The target is a bacterial corrinoid adenosyltransferase.

Target sequence: MRITKVTTRNGDSGKTGLARGGSVYKNDAIIHALGDIDELSSIIGVCNTTCKNSSIVDQLKLIQNDLFDIGGQISLNEDDANIITSESITSLDNYIDQYNSSLDPLKEFILPGGDLFSANLHVARSVTRRAERAVVELYSDSLENNNVVMYLNRLSDYFFVLSRFYNKSENIPENTWKR

Starting minibinder sequence: GSDGDDADLLAEMSDDALTLVTYLNVAIFYLGKRIRKAKRNADEMTPEEMRRFRRKIRRLIRNLRDLIAAWEDRIPPAIVAALRDALDDLERQL

Predicted complex (target, then binder):
């Protein structure tokens, strides 16, 4: 990550004087990550306006609640705040396995598209990956066992698999990269 | 609140400040929930476990105060005061 505003007038705010130097860069990184989480929740809301499957809508609403919890955890600024739990990550794994069980293995790269819901899920997947990068930048030493990073990594897989599942359920063939 | 007054306050905040205030409220709600759960389960905790819990919660509250302070000039003063009052209430419960 490149920090382009390395020096601010810490003394002017008075609020950053409790933690010299480093706290300004960390606070900016926190806000960027929160913004990405907020955008992701908004895009899930867009996805839900087009989804015809009430079970999937309910899953996505639970994921929006998890994203609120993630935003709260990011604000706490501690590796082990643990608002988001391993149970939430396991829940995503279970959905991924469920949807994958009805899909053929991919032999080729696919191009995002198909049903409007599935196309919007690919936008959500891309925003999830940006949010993951922003959260990775928050943690200085170790990313192993970070529940937020693990959750976002799994969520991008969930969106990918769900987009394929939904297109299949709508009888829309895969749009593969031809080269 | 009322549409006019609340909309004016929200319109005065940058998107970043509004986002921060939103998730600060989520964090505060979660800390309150954890404190209440620990109080309900106090008989199941050793004194050392309770001391570690209180130290962790105090550290998390301090982190939220630092974040508020860093953004204080960009958040309406009434909202800053409400956030600080909520954190004071958490400390009193602890």

All structures and binding effects described here are predicted by computation, and none has been measured.

The first variant, A70M, is predicted to be inconsequential for binding to the target. Ala70, in the binder's third helix, rests against target Asn27, and methionine does the same. The longer side chain finds no new partner, and the starting design remains the running best.

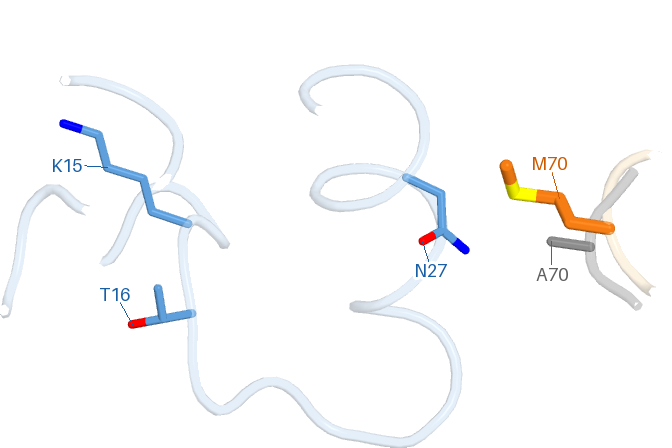
A70M beside target Lys15, Thr16 and Asn27, with the old side chain in gray, the new one in orange and target residues in blue. These views use one predicted model apiece and draw its polar contacts as dashes; some don't hold up in repeat predictions, and the text doesn't count them.

Per the model, N63Y probably lowers affinity. Binder Asn63, also in helix 3, hydrogen-bonds to target Glu78 and the backbone of target Leu76. Tyrosine lies against target Leu76 and Asn77 but makes neither bond. The binder shifts, and its Arg34 and Lys56 lose hydrogen bonds to the backbone of target Ala81 and Asp80, respectively. A compact amide appears to suit this site better than a ring.

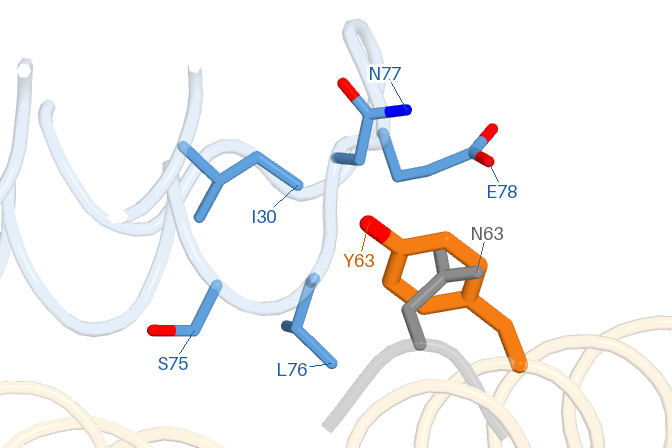
N63Y with target Ile30, Ser75, Leu76, Asn77 and Glu78.

Modelling L60K suggests poorer binding. Leu60 of helix 3 sits against target Leu76 and Glu78. Lysine adds a salt bridge to target Asp80 but leaves Leu76, and binder Arg34 and Lys56 again lose their bonds to the target backbone. The new charge pair apparently cannot make up for these losses.

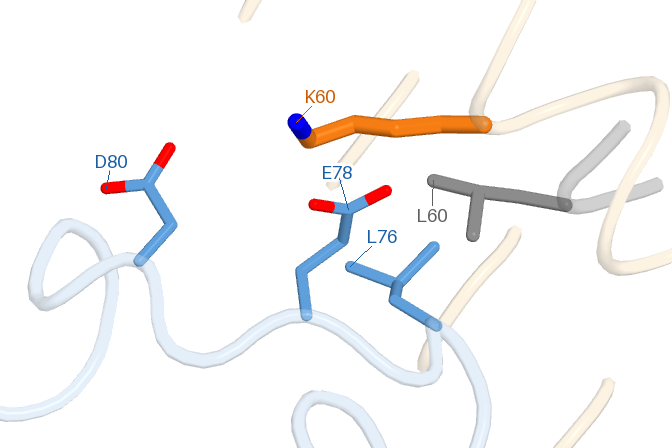
L60K with target Leu76, Glu78 and Asp80.

For binding to the target, L64F is predicted to be very harmful. Both leucine and phenylalanine contact target Ser75 and Leu76 from helix 3, but with the ring the binder moves and the same Arg34 and Lys56 bonds disappear. The space probably fits a leucine too closely to accept an aromatic group.

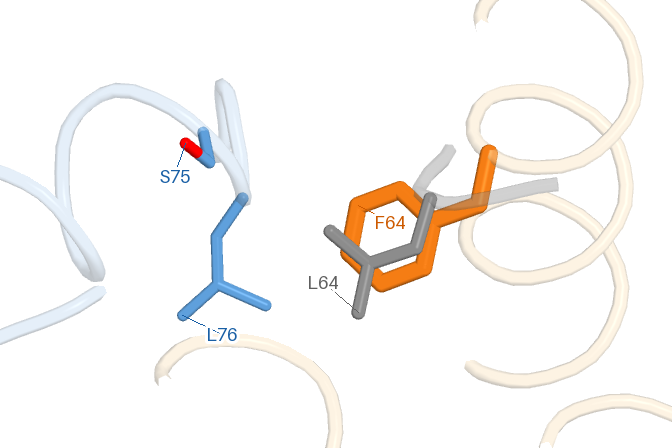
L64F with target Ser75 and Leu76.

According to the model, Y23A probably boosts affinity. Tyr23, in the binder's second helix, touches target Leu34, Phe68 and Gly71 and hydrogen-bonds to target Asp38. Alanine keeps only Leu34 and Gly71, so its own contacts do not explain the gain, although a small side chain may let the helix settle more comfortably. Binder Tyr30 gains a hydrogen bond to target Asp69, but that also forms in the three preceding variants, which fare worse. Y23A becomes the running best.

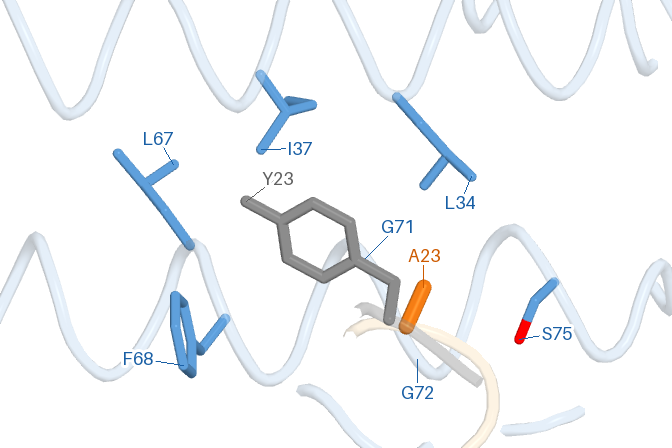
Y23A with target Leu34, Ile37, Leu67, Phe68, Gly71, Gly72 and Ser75.

Calculations on T19I suggest better binding. One turn earlier in helix 2, Thr19 contacts target Leu34. Isoleucine retains that contact and, with an adjustment of the pose, reaches target Asp38, which binder Tyr23 formerly touched. The larger nonpolar side chain plausibly covers this patch more fully, and T19I joins Y23A in the running best.

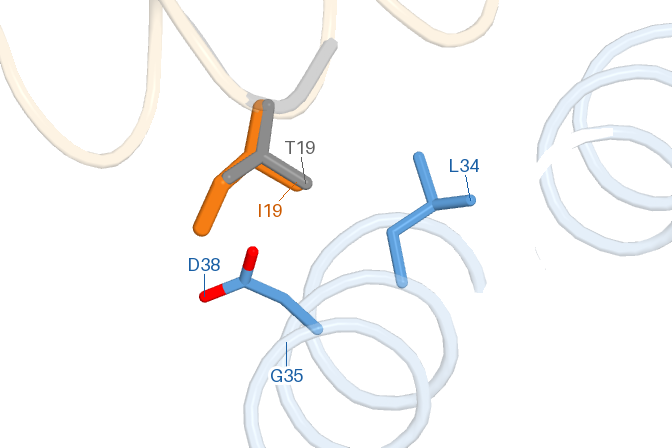
T19I with target Leu34, Gly35 and Asp38.

L31Y is computed to be strongly detrimental to binding. Leu31 of helix 2 meets target Leu76, and tyrosine extends to target Ile83 as well. However, the binder repositions and its Arg34 loses the bond to the backbone of target Ala81. As at position 64, an aromatic ring seems too bulky beside Leu76.

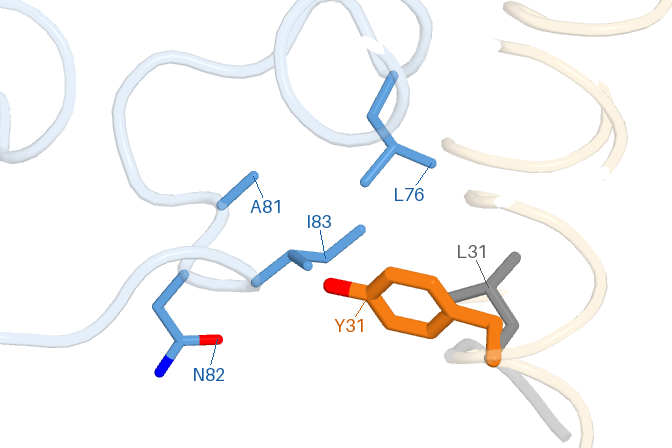
L31Y with target Leu76, Ala81, Asn82 and Ile83.

Per the model, L67Q probably weakens affinity. From helix 3, Leu67 covers target Asn27, Ile30 and Ser75. Glutamine trades this packing for a hydrogen bond to the Ser75 backbone, and in the shifted pose the backbone of binder Ala23 also bonds to Ser75. The nonpolar packing appears to be worth more than these polar gains.

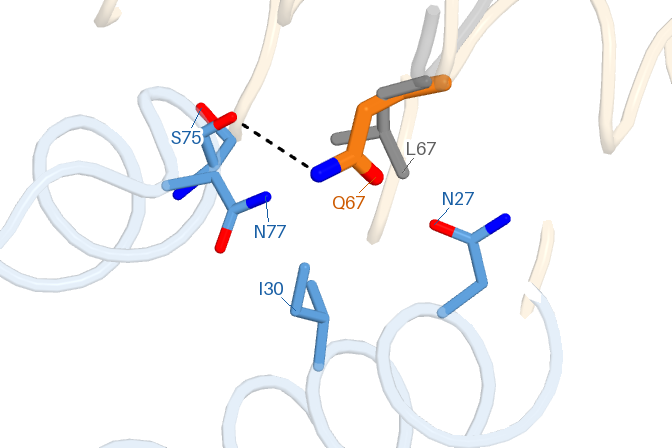
L67Q with target Asn27, Ile30, Ser75 and Asn77.

Modelling D15P suggests essentially unchanged binding. Neither aspartate nor proline at this position early in helix 2 makes a lasting contact with the target, although the pose moves. Proline is often tolerated near the start of a helix. The running best stays as it is.

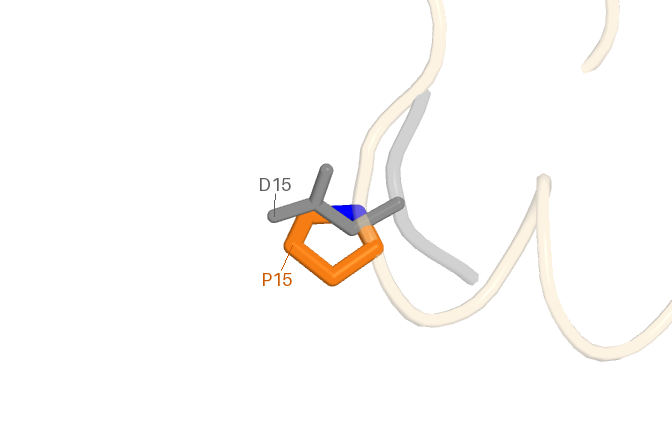
D15P, with no target residue near enough to be drawn.

Made together, D15P, L24M, R34F and E72R are predicted to be beneficial for binding. In helix 2, Arg34 gives up hydrogen bonds to the backbone of target Ala81 and Asn82, and phenylalanine instead lies against target Ile83. Binder Met24, like the leucine before it, only grazes target Ser75, while binder positions 15 and 72 have no stable target contact.

The pose also changes. The backbone of binder Ala23 bonds to target Ser75, while binder Leu20 loosens from target Ile31, binder Leu67 leaves target Ile30, and binder Lys56 loses a salt bridge to target Asp80. The new hydrophobic contact at position 34 is a plausible contributor, but the gain cannot be assigned to any one substitution. All four enter the running best.

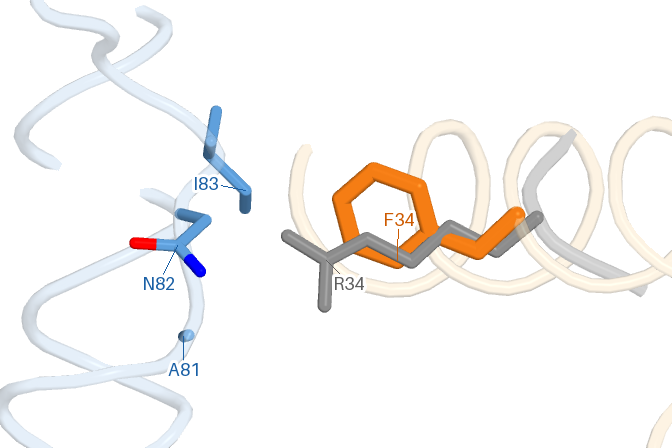
R34F with target Ala81, Asn82 and Ile83.

The model indicates that N63M probably lowers affinity. Methionine touches target Asn77 and Glu78 but cannot reproduce the asparagine's hydrogen bonds to target Leu76 and Glu78. The binder shifts and its Leu31 separates from Leu76. As with tyrosine, packing seems a poor replacement for those bonds.

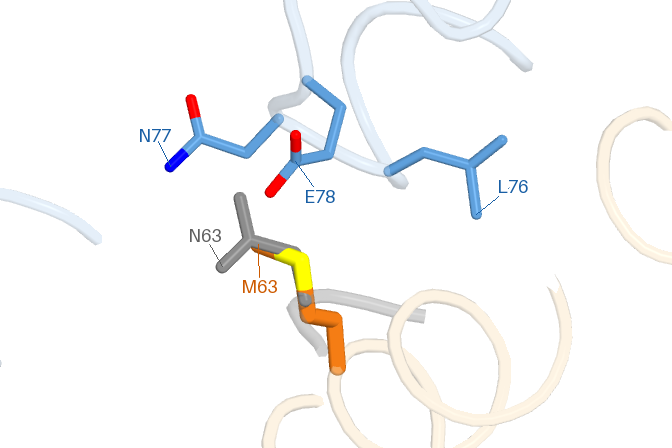
N63M with target Leu76, Asn77 and Glu78.

Calculations on F34T suggest poorer binding. Binder Phe34 reaches target Ile83, whereas the short threonine has no consistent partner, and the pose changes. This supports a role for the ring's contact with Ile83, though it does not show that phenylalanine alone outperforms the original arginine.

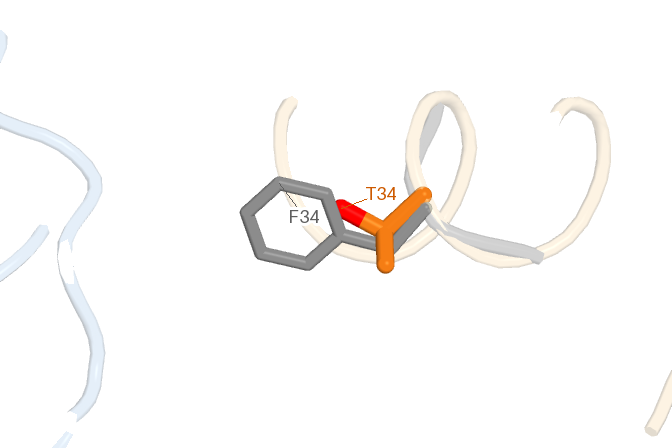
F34T, with the old binder laid onto the new pose and no target residue near enough to be drawn.

The combination of L20I, Y30F, F34Y and N63E is predicted to be very harmful to binding. No reliable pose emerges, so the new contacts are unknown. In the running best, binder Leu20 lightly brushes target Ile31 and Leu34, and binder Phe34 meets target Ile83. Y30F removes the hydroxyl that bonds to target Asp69, and N63E introduces a negative charge where asparagine bonds to target Glu78. Either could be costly, but the four effects cannot be separated.

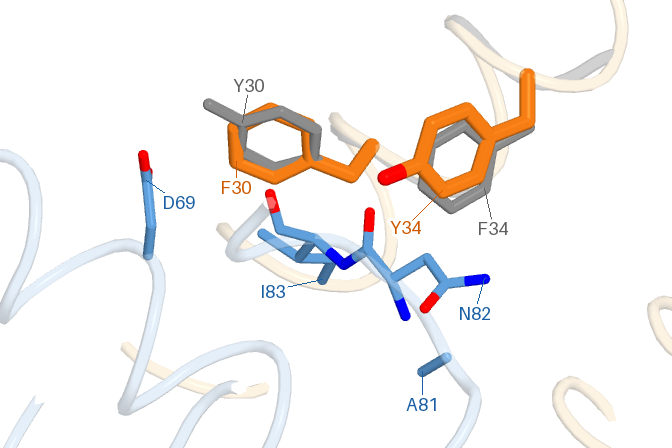
Y30F and F34Y, with the variant laid onto the earlier design's pose, beside target Asp69, Ala81, Asn82 and Ile83.

Per the model, A23Q probably lowers affinity sharply. Like alanine, glutamine contacts target Leu34 and Gly71. It adds a hydrogen bond to the backbone of target Gly72, but the bond from the binder backbone to target Ser75 is lost. Since alanine outperforms both tyrosine and glutamine, this site likely prefers a small residue, and burying a polar amide may carry a further cost.

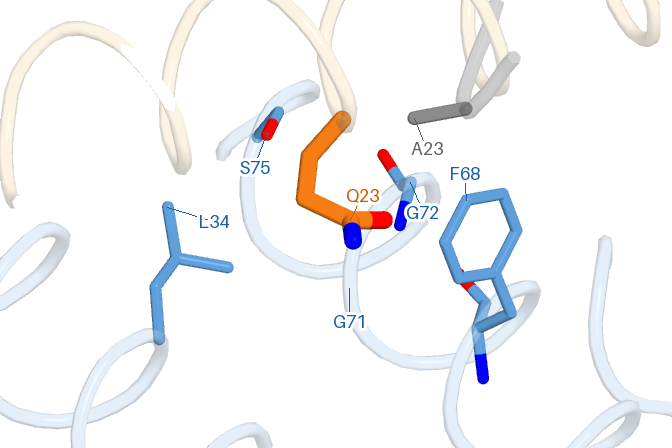
A23Q with target Leu34, Phe68, Gly71, Gly72 and Ser75.

Modelling N63D suggests weaker binding. Aspartate is about the size of asparagine, but it lacks the amide donor and places a negative charge near target Glu78. Both hydrogen bonds vanish, the binder moves, and its Leu31 parts from target Leu76. A new salt bridge between binder Arg59 and target Asp80 apparently does not compensate.

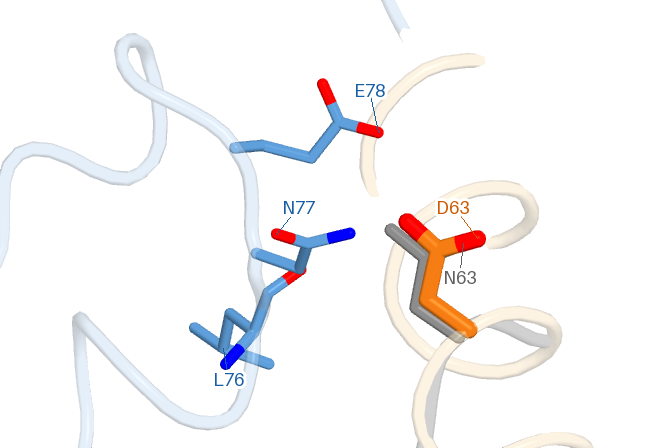
N63D with target Leu76, Asn77 and Glu78.

The best design overall carries D15P, T19I, Y23A, L24M, R34F and E72R. It is predicted to bind far better than the starting design, and its interface is modelled with confidence.

Final sequence: GSDGDDADLLAEMSPDALILVTAMNVAIFYLGKFIRKAKRNADEMTPEEMRRFRRKIRRLIRNLRDLIAAWRDRIPPAIVAALRDALDDLERQL

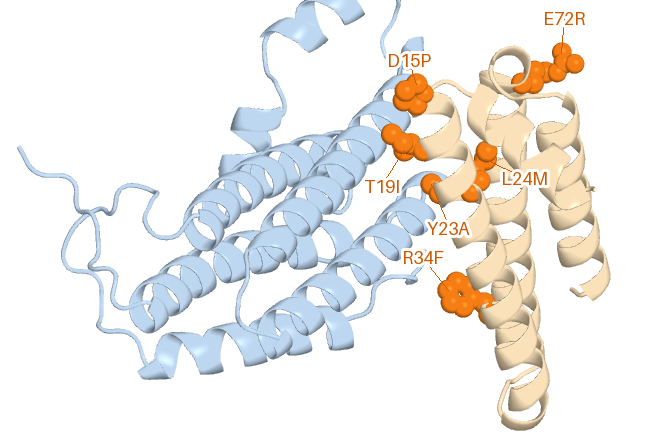
The final complex, with the target in pale blue, the binder in pale orange and side chains that differ from the start as orange spheres.

Against this target, the predictions favor a largely nonpolar face on binder helices 2 and 3, with each side chain sized to its site. In helix 2, they favor isoleucine at position 19 against target Ile31, Leu34 and Asp38, a small alanine at 23 against target Leu34 and Gly71, and phenylalanine over threonine at 34 beside target Ile83. Leucine is preferred to the alternatives tried at binder positions 31, 60 and 64, around target Leu76, and at 67, against target Asn27 and Ser75.

The best-supported polar feature is binder Asn63, whose neutral amide bonds to target Glu78 and the Leu76 backbone. The final model also pairs binder Tyr30, Lys56 and Arg59 with target Asp69, Asp80 and Glu78, respectively, and packs binder Thr22 and Val26 on target Phe68, though none of these is tested alone. Binder positions 15 and 70 tolerate the changes tried.

The predictions disfavor aromatic rings at binder positions 31 and 64, long side chains at 23, polar or charged replacements at 60 and 67, and any of the tested replacements for Asn63. An added hydrogen bond or salt bridge is not expected to help here when it comes at the expense of a good fit.